# Swaps in a minibinder against pyrrolidone-carboxylate peptidase

Target, pyrrolidone-carboxylate peptidase from a Pseudobdellovibrionaceae bacterium: MAKIILTGFKPFMGDLTNPSEIICSSVSSPHLIAQVLPVDFNQAFLDLKKTIELEKPDHVIMLGLASGRDRISLEKVALNWNESKYPDEAGNCVNRSKINPANEPLALMTSFPINELQDFLDKKKYPVQMSFSAGTYVCNNLYYKVLTEFPELKSIFIHVPYFTEVNQEMQINLIKDVLVFCSLR

Starting minibinder: QESFDELFRRALEALEKRGGAKSSEADDDEIIERAFAALAELLERNDDYEEAMDEFLRQFEEFLRSQ

Backbone model:
Amino acid sequence: MAKIILTGFKPFMGDLTNPSEIICSSVSSPHLIAQVLPVDFNQAFLDLKKTIELEKPDHVIMLGLASGRDRISLEKVALNWNESKYPDEAGNCVNRSKINPANEPLALMTSFPINELQDFLDKKKYPVQMSFSAGTYVCNNLYYKVLTEFPELKSIFIHVPYFTEVNQEMQINLIKDVLVFCSLR
Amino acid sequence: QESFDELFRRALEALEKRGGAKSSEADDDEIIERAFAALAELLERNDDYEEAMDEFLRQFEEFLRSQ
Repeated sequence: MAKIILTGFKPFMGDLTNPSEIICSSVSSPHLIAQVLPVDFNQAFLDLKKTIELEKPDHVIMLGLASGRDRISLEKVALNWNESKYPDEAGNCVNRSKINPANEPLALMTSFPINELQDFLDKKKYPVQMSFSAGTYVCNNLYYKVLTEFPELKSIFIHVPYFTEVNQEMQINLIKDVLVFCSLR
Repeated sequence: QESFDELFRRALEALEKRGGAKSSEADDDEIIERAFAALAELLERNDDYEEAMDEFLRQFEEFLRSQ
């Protein structure tokens, strides 16, 4: 039986809620571990790493809010780069620098079957798109670290818009179908 | 300026049309790797991410025309 970790992020930057947290808390199944992460360049990965090592999942699905987008984004690429104008929730600011200086390539592509996932979701008429930049803030930092440290896991980051752009019910149903997709693999 | 995601999507579509069939996942990955290698070089030369991204988009468009 496939074991899946699903993550979301706590509210940040003055928001009272975060769609990724709400979605993450709205789904459950016997083989699903749901975990809400801090918006923290260091602690988010440390918390998720502990859960990965304890649960030994087959899939890791990471959700985060992408303000300014009007559809769900399937992230193909994690950048080996930090650059943020804004601090994280702990007050950390990162300057322009590689996340892992020992790694030469800037881009790390997921081994998750993302093209098949996009086709599966497109057939169900969900508003999804492929994305090639998860930004250079906490979401990308987490994604890059997971892909780097656990290359054998089928891990993907999915950016979700505000519920005013794609309603809550549709986003929750989309993520439930992602979990179905993972169970069939 | 065209966003990075839009430019990448156009590149993938252009490759599918050139071949007369859908590009393979391996072909797409090669294009993506080349693009990010170019971006990495620009980031090393520039102090501003926005300036590096703008130059990258210009160079990537030239790369697509040369294909």

Every structure and binding outcome described here was computed, and none was measured.

## 1. L12I+F36E+L39A

The L12I+F36E+L39A mutant was predicted to bind more weakly than the template, the best design so far, which here was the starting sequence. The swaps reshaped a leucine in helix 1 and stripped hydrophobic bulk from helix 2. Neither design docked convincingly, so no contact could explain the loss.

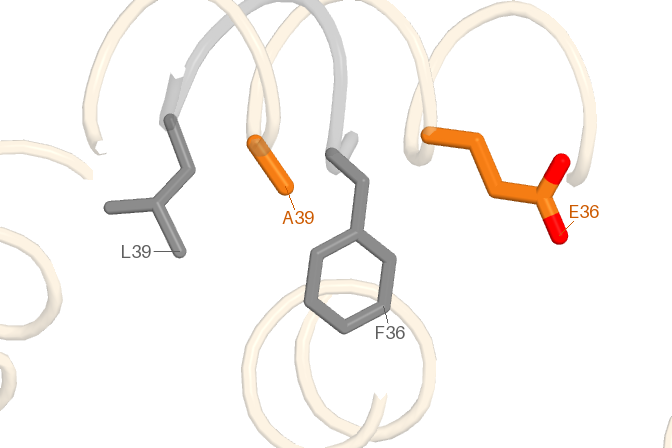
F36E and L39A with the old binder laid onto the new pose, old side chains gray and new ones orange; target residues, blue in close-ups, are too distant to be drawn. These views use one predicted model apiece and draw its polar contacts as dashes; the description keeps to bonds found in a majority of the models.

## 2. R9N+I32L+L39S

R9N+I32L+L39S probably impaired binding. Helix 1 lost a positive charge, while helix 2 had an isoleucine rearranged and a leucine made small and polar. The placement on the target remained uncertain.

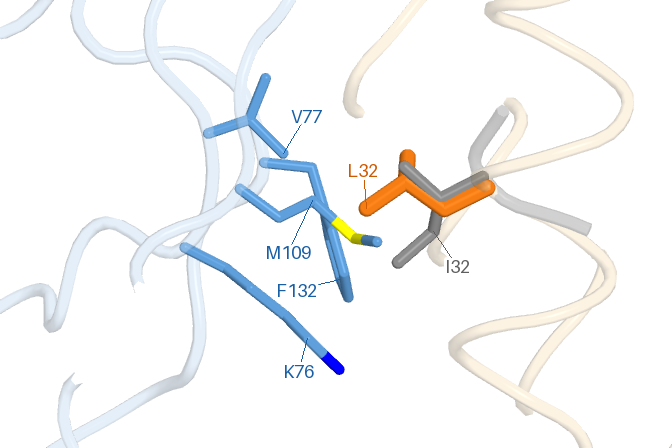
I32L with target K76, V77, M109 and F132.

## 3. D5E+L12V+L43F

For D5E+L12V+L43F, the computed result was a loss of binding relative to the template. The swaps lengthened an acid and shortened a leucine in helix 1, and put a ring into helix 2. Again, there was no reliable interface to interpret.

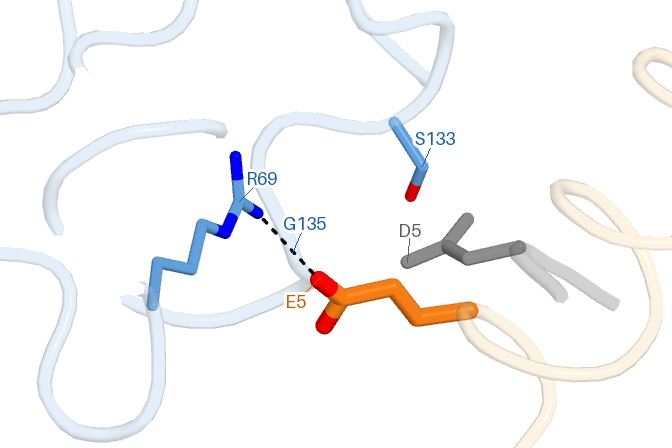
D5E with target R69, S133 and G135, the old binder laid onto the new pose.

## 4. F8H+D29S+L43V

Given F8H+D29S+L43V, the mutant was expected to fall short of the template in binding. The ring at 8 became more polar, and helix 2 gave up a charge and some bulk. The binder still found no well-defined site.

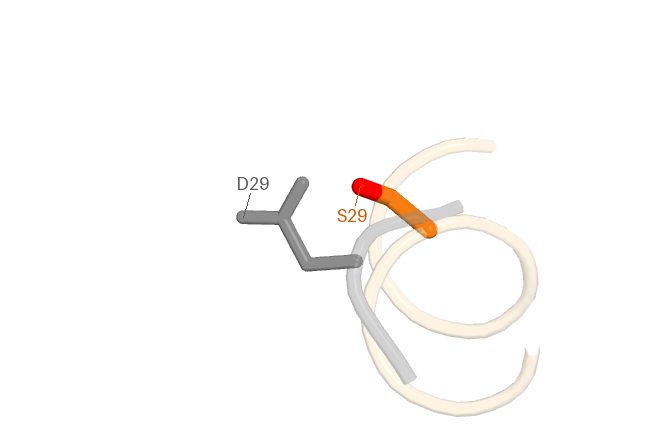
D29S, the old binder laid onto the new pose, with no target residue near enough to draw.

## 5. E33V+F36Q+D47T

With E33V+F36Q+D47T, engagement of the target was likely impaired. Two acids were removed, one from helix 2 and one from the following loop, and the ring at 36 became an amide. Without a trustworthy pose, the cause stayed unclear.

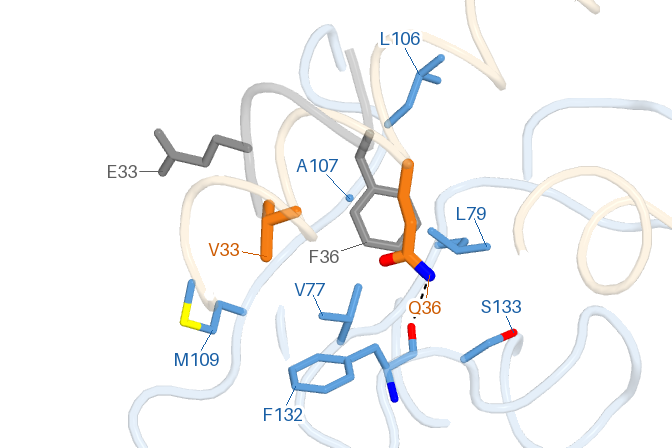
F36Q and E33V with target V77, L79, L106, A107, M109, F132 and S133.

## 6. F8M+A40E+D47G

The F8M+A40E+D47G mutant was predicted to be a far stronger binder than the template, and it was the first to dock with confidence. M8, in helix 1, packed against target F132. E40, in helix 2, formed a salt bridge with target K98, lay against P105 and L106, and hydrogen-bonded to the L106 backbone. G47, in the loop, only brushed target W81, E83 and R96.

A glutamate could reach polar partners unavailable to alanine, and a flexible methionine may have fitted against the target's ring better than phenylalanine did. The three swaps arrived together, so none could take the credit alone. This mutant became the template.

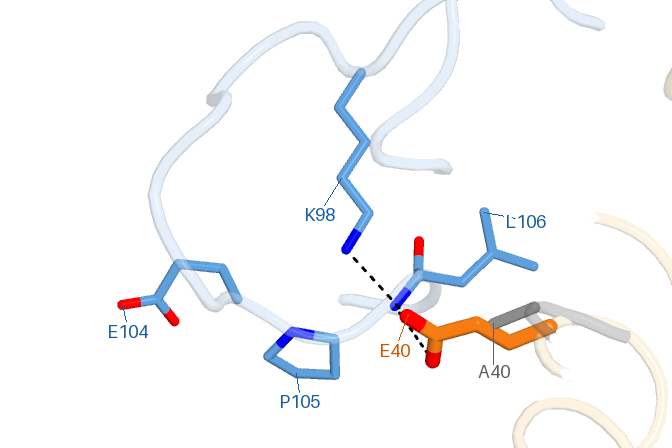
A40E with target K98, E104, P105 and L106.

## 7. L12Y+D48M+E50Q

L12Y+D48M+E50Q probably weakened binding. Y12 packed on target F132, as the leucine had. In the loop, D48 had made a salt bridge with target R96 while sitting close to the like-charged E83; methionine kept only the packing on R96. Q50, in helix 3, gained a backbone hydrogen bond to target E83, which E50 had merely grazed. Elsewhere, binder D5 lost a hydrogen bond to target S133. The polar losses may have outweighed the gain.

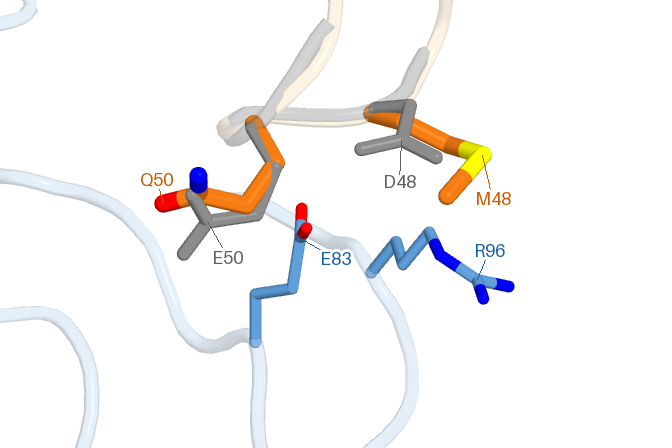
D48M and E50Q with target E83 and R96.

## 8. M8F+R9V+L43M

For M8F+R9V+L43M, the prediction was a large loss of binding, and the pose became unreliable. In the template, M8 had rested on target F132, R9 had hydrogen-bonded to the backbone of target M130, and L43 had packed on target W81 and L106. Valine had no side-chain donor to replace the arginine's, and the other swaps may have disturbed the hydrophobic fit.

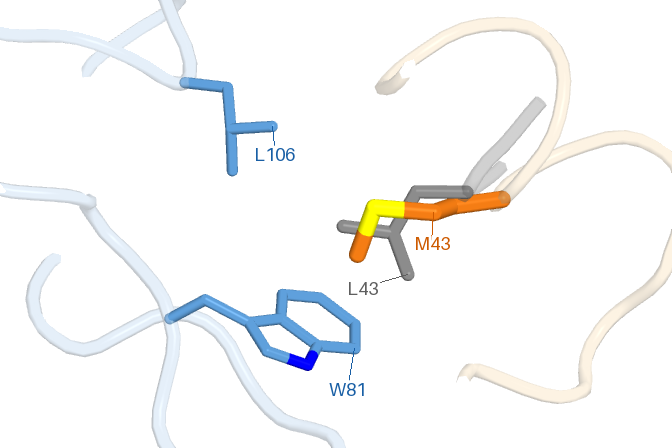
L43M with target W81 and L106.

## 9. L12F+E33A+D48G

Given L12F+E33A+D48G, the mutant was expected to surpass the template in binding. F12 kept the packing on target F132, now ring against ring. E33 had leaned on target M109, which alanine scarcely reached. G48 gave up the salt bridge with target R96 but also removed a negative charge beside target E83.

Elsewhere, binder D5 lost its hydrogen bond to the target S133 backbone, F36 left target F132, and E40 left target P105. The contacts therefore did not readily explain the gain, though aromatic packing or a more flexible loop may have helped. The salt bridge from 48 was evidently dispensable here. All three swaps entered the template.

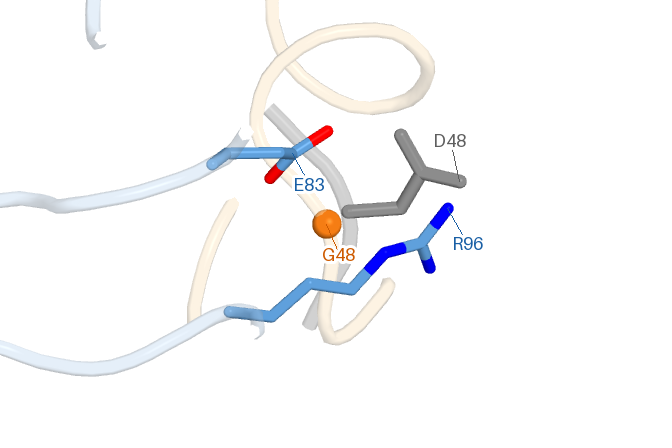
D48G with target E83 and R96.

## 10. F12M+E40Y+L43A

With F12M+E40Y+L43A, engagement was likely much impaired. M12 still touched target F132. Y40 packed on target W81, K98 and L106 but lacked the glutamate's hydrogen bond to the L106 backbone, and A43 lost the leucine's hold on W81 and L106.

Binder Q1 picked up packing and hydrogen bonds at target S133, while D5 lost a hydrogen bond to that serine, E25 its packing on target N115, and L39 its packing on target L106. The tyrosine's wider contact apparently could not make up for the losses along helix 2.

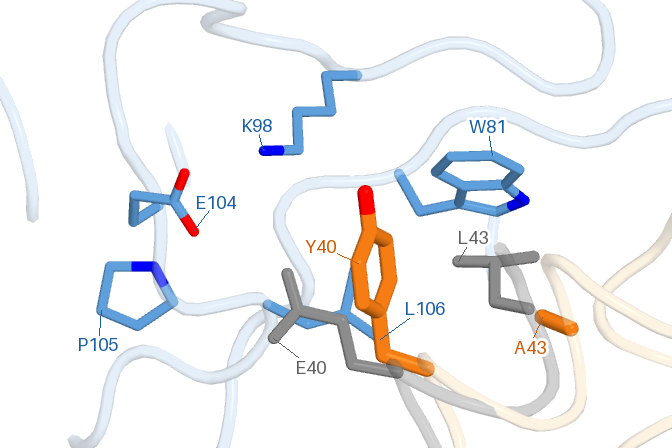
E40Y and L43A with target W81, K98, E104, P105 and L106.

## 11. K17R+D28R+L39M

The K17R+D28R+L39M mutant was predicted to bind more strongly than the template. Position 17, in helix 1, made no lasting target contact as either residue. In helix 2, R28 just reached target N115, where aspartate had had no steady partner, and M39 only grazed target L106, on which leucine had packed.

These contacts offered little explanation. Making a very acidic binder less negative may have helped, but that was not tested separately. The mutant was carried forward as the template.

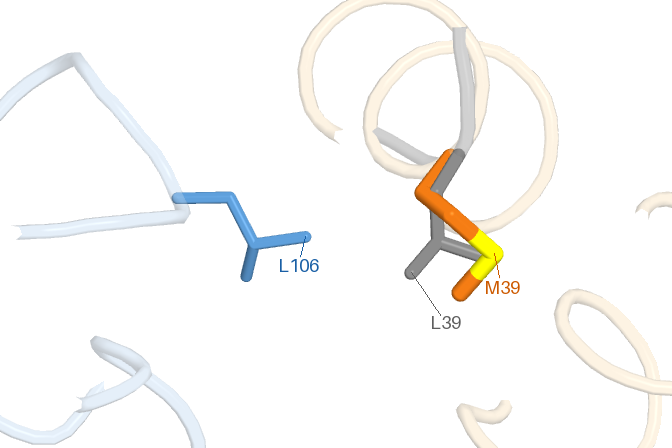
L39M with target L106.

## 12. E25Y+M39Q+Y49E

E25Y+M39Q+Y49E probably damaged binding severely, and it left no dependable pose. E25, in helix 2, had formed a salt bridge with target K76 and had packed against and hydrogen-bonded to N115. Y49, in helix 3, had lain across target L79, W81 and T136, with a backbone hydrogen bond to E83. M39 had been marginal.

Tyrosine at 25 could not supply the charge, while glutamate at 49 brought an acid to a largely hydrophobic patch near target E83. Either could have been costly.

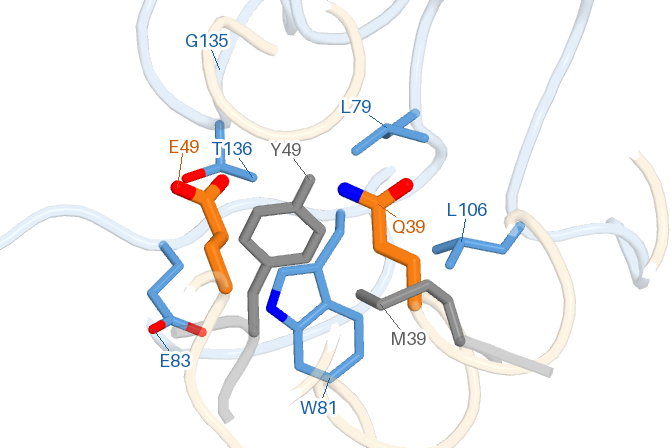
Y49E and M39Q with target L79, W81, E83, L106, G135 and T136, the mutant laid onto the earlier design's pose.

## 13. F12H+D29S+E51G

For F12H+D29S+E51G, the computed result was a large loss of binding, with no convincing placement. F12 had packed on target F132, D29 had paired with target K76 and touched M109, and E51 had paired with target R96 despite lying near E83. The swaps removed the acids behind these salt bridges and made the ring at 12 more polar. Glycine may also have loosened helix 3.

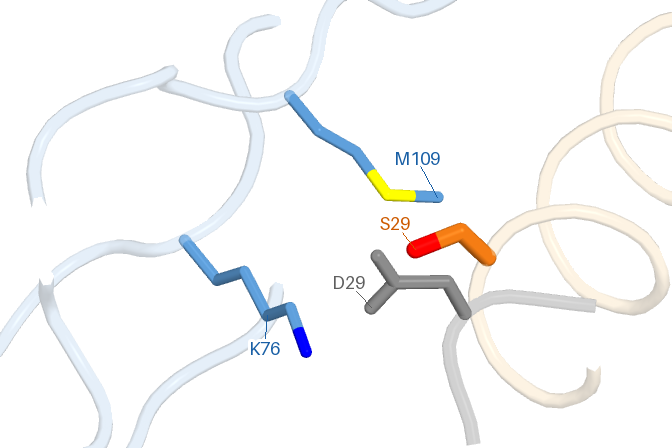
D29S with target K76 and M109.

## 14. D5E+F36V+E40Y

Given D5E+F36V+E40Y, the mutant was expected to fall far short of the template in binding, and its pose was uncertain. D5 had hydrogen-bonded to target S131, S133 and the F132 backbone, a close arrangement that a longer acid might not reproduce. F36 had covered target V77, L79 and A107, probably too broad a surface for valine. Tyrosine again displaced the glutamate that had bonded to the target L106 backbone.

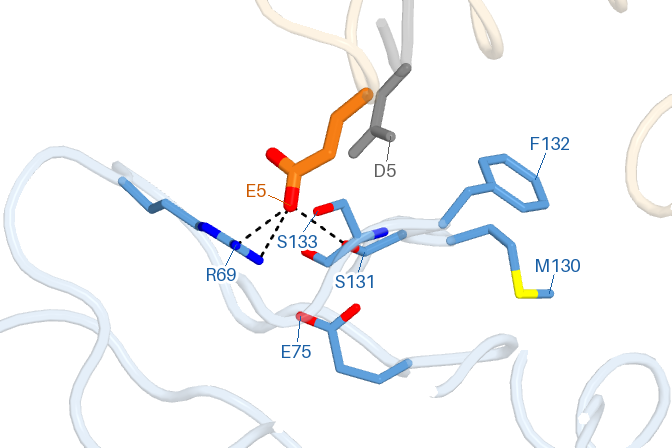
D5E with target R69, E75, M130, S131, F132 and S133.

## 15. F12V+A33F+L43I

With F12V+A33F+L43I, engagement was likely weakened. V12 no longer held contact with target F132. F33 touched target M109 as lightly as alanine had, and I43 kept the leucine's packing on target W81 and L106.

Binder F36 gained packing on target L106 and G47 a backbone hydrogen bond to target R96, while E25 stopped packing on target N115. The short reach of valine at 12 was a plausible cause of the loss.

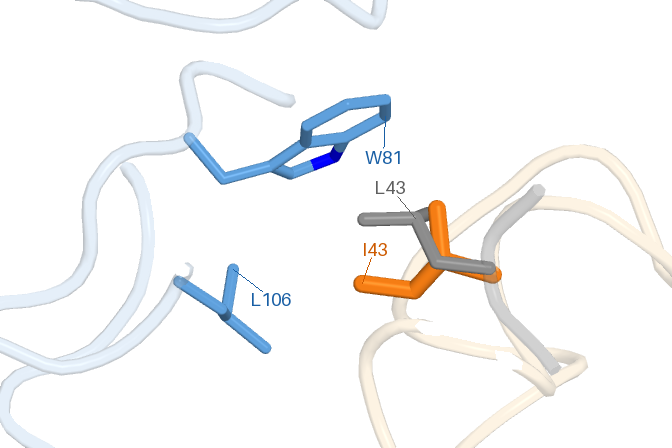
L43I with target W81 and L106.

## 16. M8K+M39N+G48R

The M8K+M39N+G48R mutant was predicted to be a far weaker binder than the template and could not be placed reliably. Lysine put a charge where M8 had packed on target F132. M39 had only skimmed target L106, and G48 target E83 and R96. Burying the lysine may have been costly, as may losing the glycine's flexibility or bringing an arginine near R96.

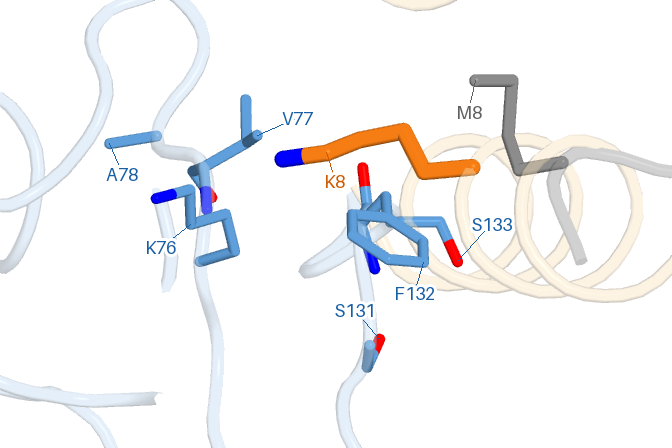
M8K with target K76, V77, A78, S131, F132 and S133, the mutant laid onto the earlier design's pose.

## 17. D5F+E40M+Y49H

D5F+E40M+Y49H probably impaired binding greatly, and the docking again became uncertain. Phenylalanine could not make the side-chain hydrogen bonds of D5 around target S131 and S133, and methionine was a poor substitute for E40 at the target L106 backbone. Histidine offered target L79, W81 and T136 a smaller, more polar ring than Y49 had.

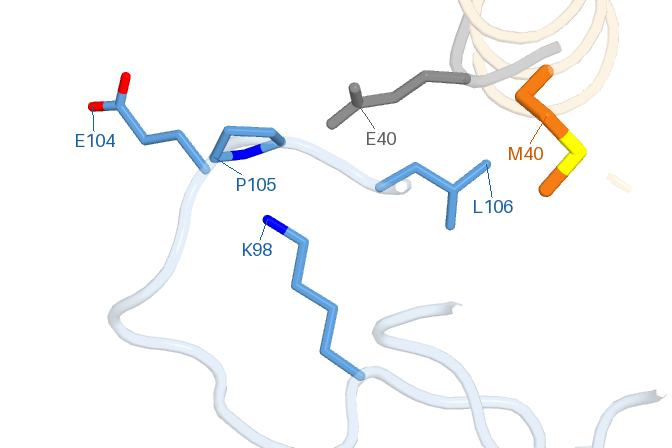
E40M with target K98, E104, P105 and L106, the mutant laid onto the earlier design's pose.

## 18. G47A+Y49Q+E51G

For G47A+Y49Q+E51G, the modelled result was a large loss of binding. A47 lost the glycine's light touch on target W81 and R96. Q49 gave up the tyrosine's packing on target L79, W81 and T136 and its backbone bond to E83, and only grazed R96. G51 lost the salt bridge to R96.

Binder M39 gained packing on target L106, but E50 lost its backbone bond to target E83, and D5 lost packing on target F132 and a hydrogen bond to S133. Helix 3 appeared to have largely let go.

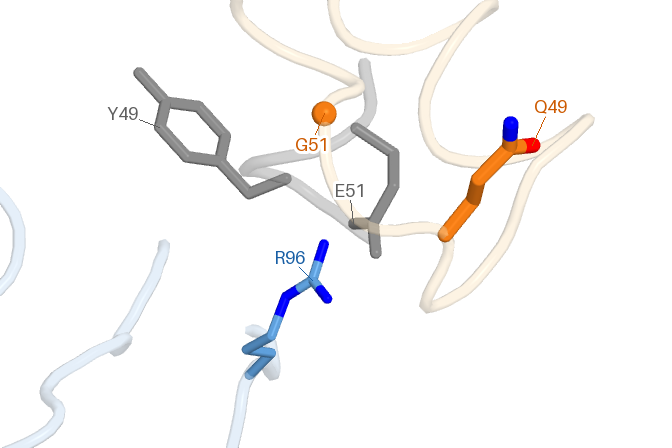
Y49Q and E51G with target R96, the old binder laid onto the new pose.

## The final design and what the target wants

The best design was mutant 11, carrying F8M+L12F+K17R+D28R+E33A+L39M+A40E+D47G+D48G. It had a confidently modelled interface and was predicted to bind far better than the start.

Final sequence: QESFDELMRRAFEALERRGGAKSSEADRDEIIARAFAAMEELLERNGGYEEAMDEFLRQFEEFLRSQ

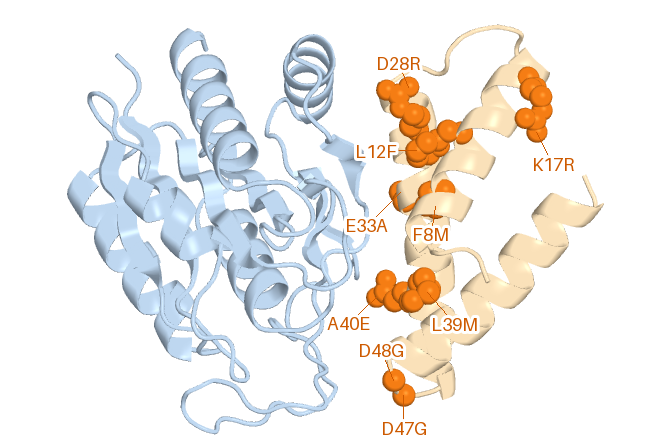
The final complex, target pale blue and binder pale orange, with side chains that differ from the start as orange spheres.

Since swaps always came in groups, preferences at single positions remained inferences. The predictions favored enclosing target F132 with hydrophobic side chains: binder F4, M8, F12 and I32. Beside them, a short acid at 5 hydrogen-bonded around target S131 and S133, and R9 reached the target M130 backbone.

Along helix 2, they favored acids at 25 and 29 for target K76, phenylalanine at 36 for target V77, L79 and A107, glutamate at 40 for the target L106 backbone, and leucine at 43 for target W81 and L106. Beyond it, they favored glycines at 47 and 48, tyrosine at 49 across target L79, W81 and T136, and glutamate at 51 for target R96.

They argued against charged or polar residues at 8, 12 and 36, valine at 12, and replacing D5, E40, L43 or Y49, since every mutant that did so was predicted to bind less well than its template.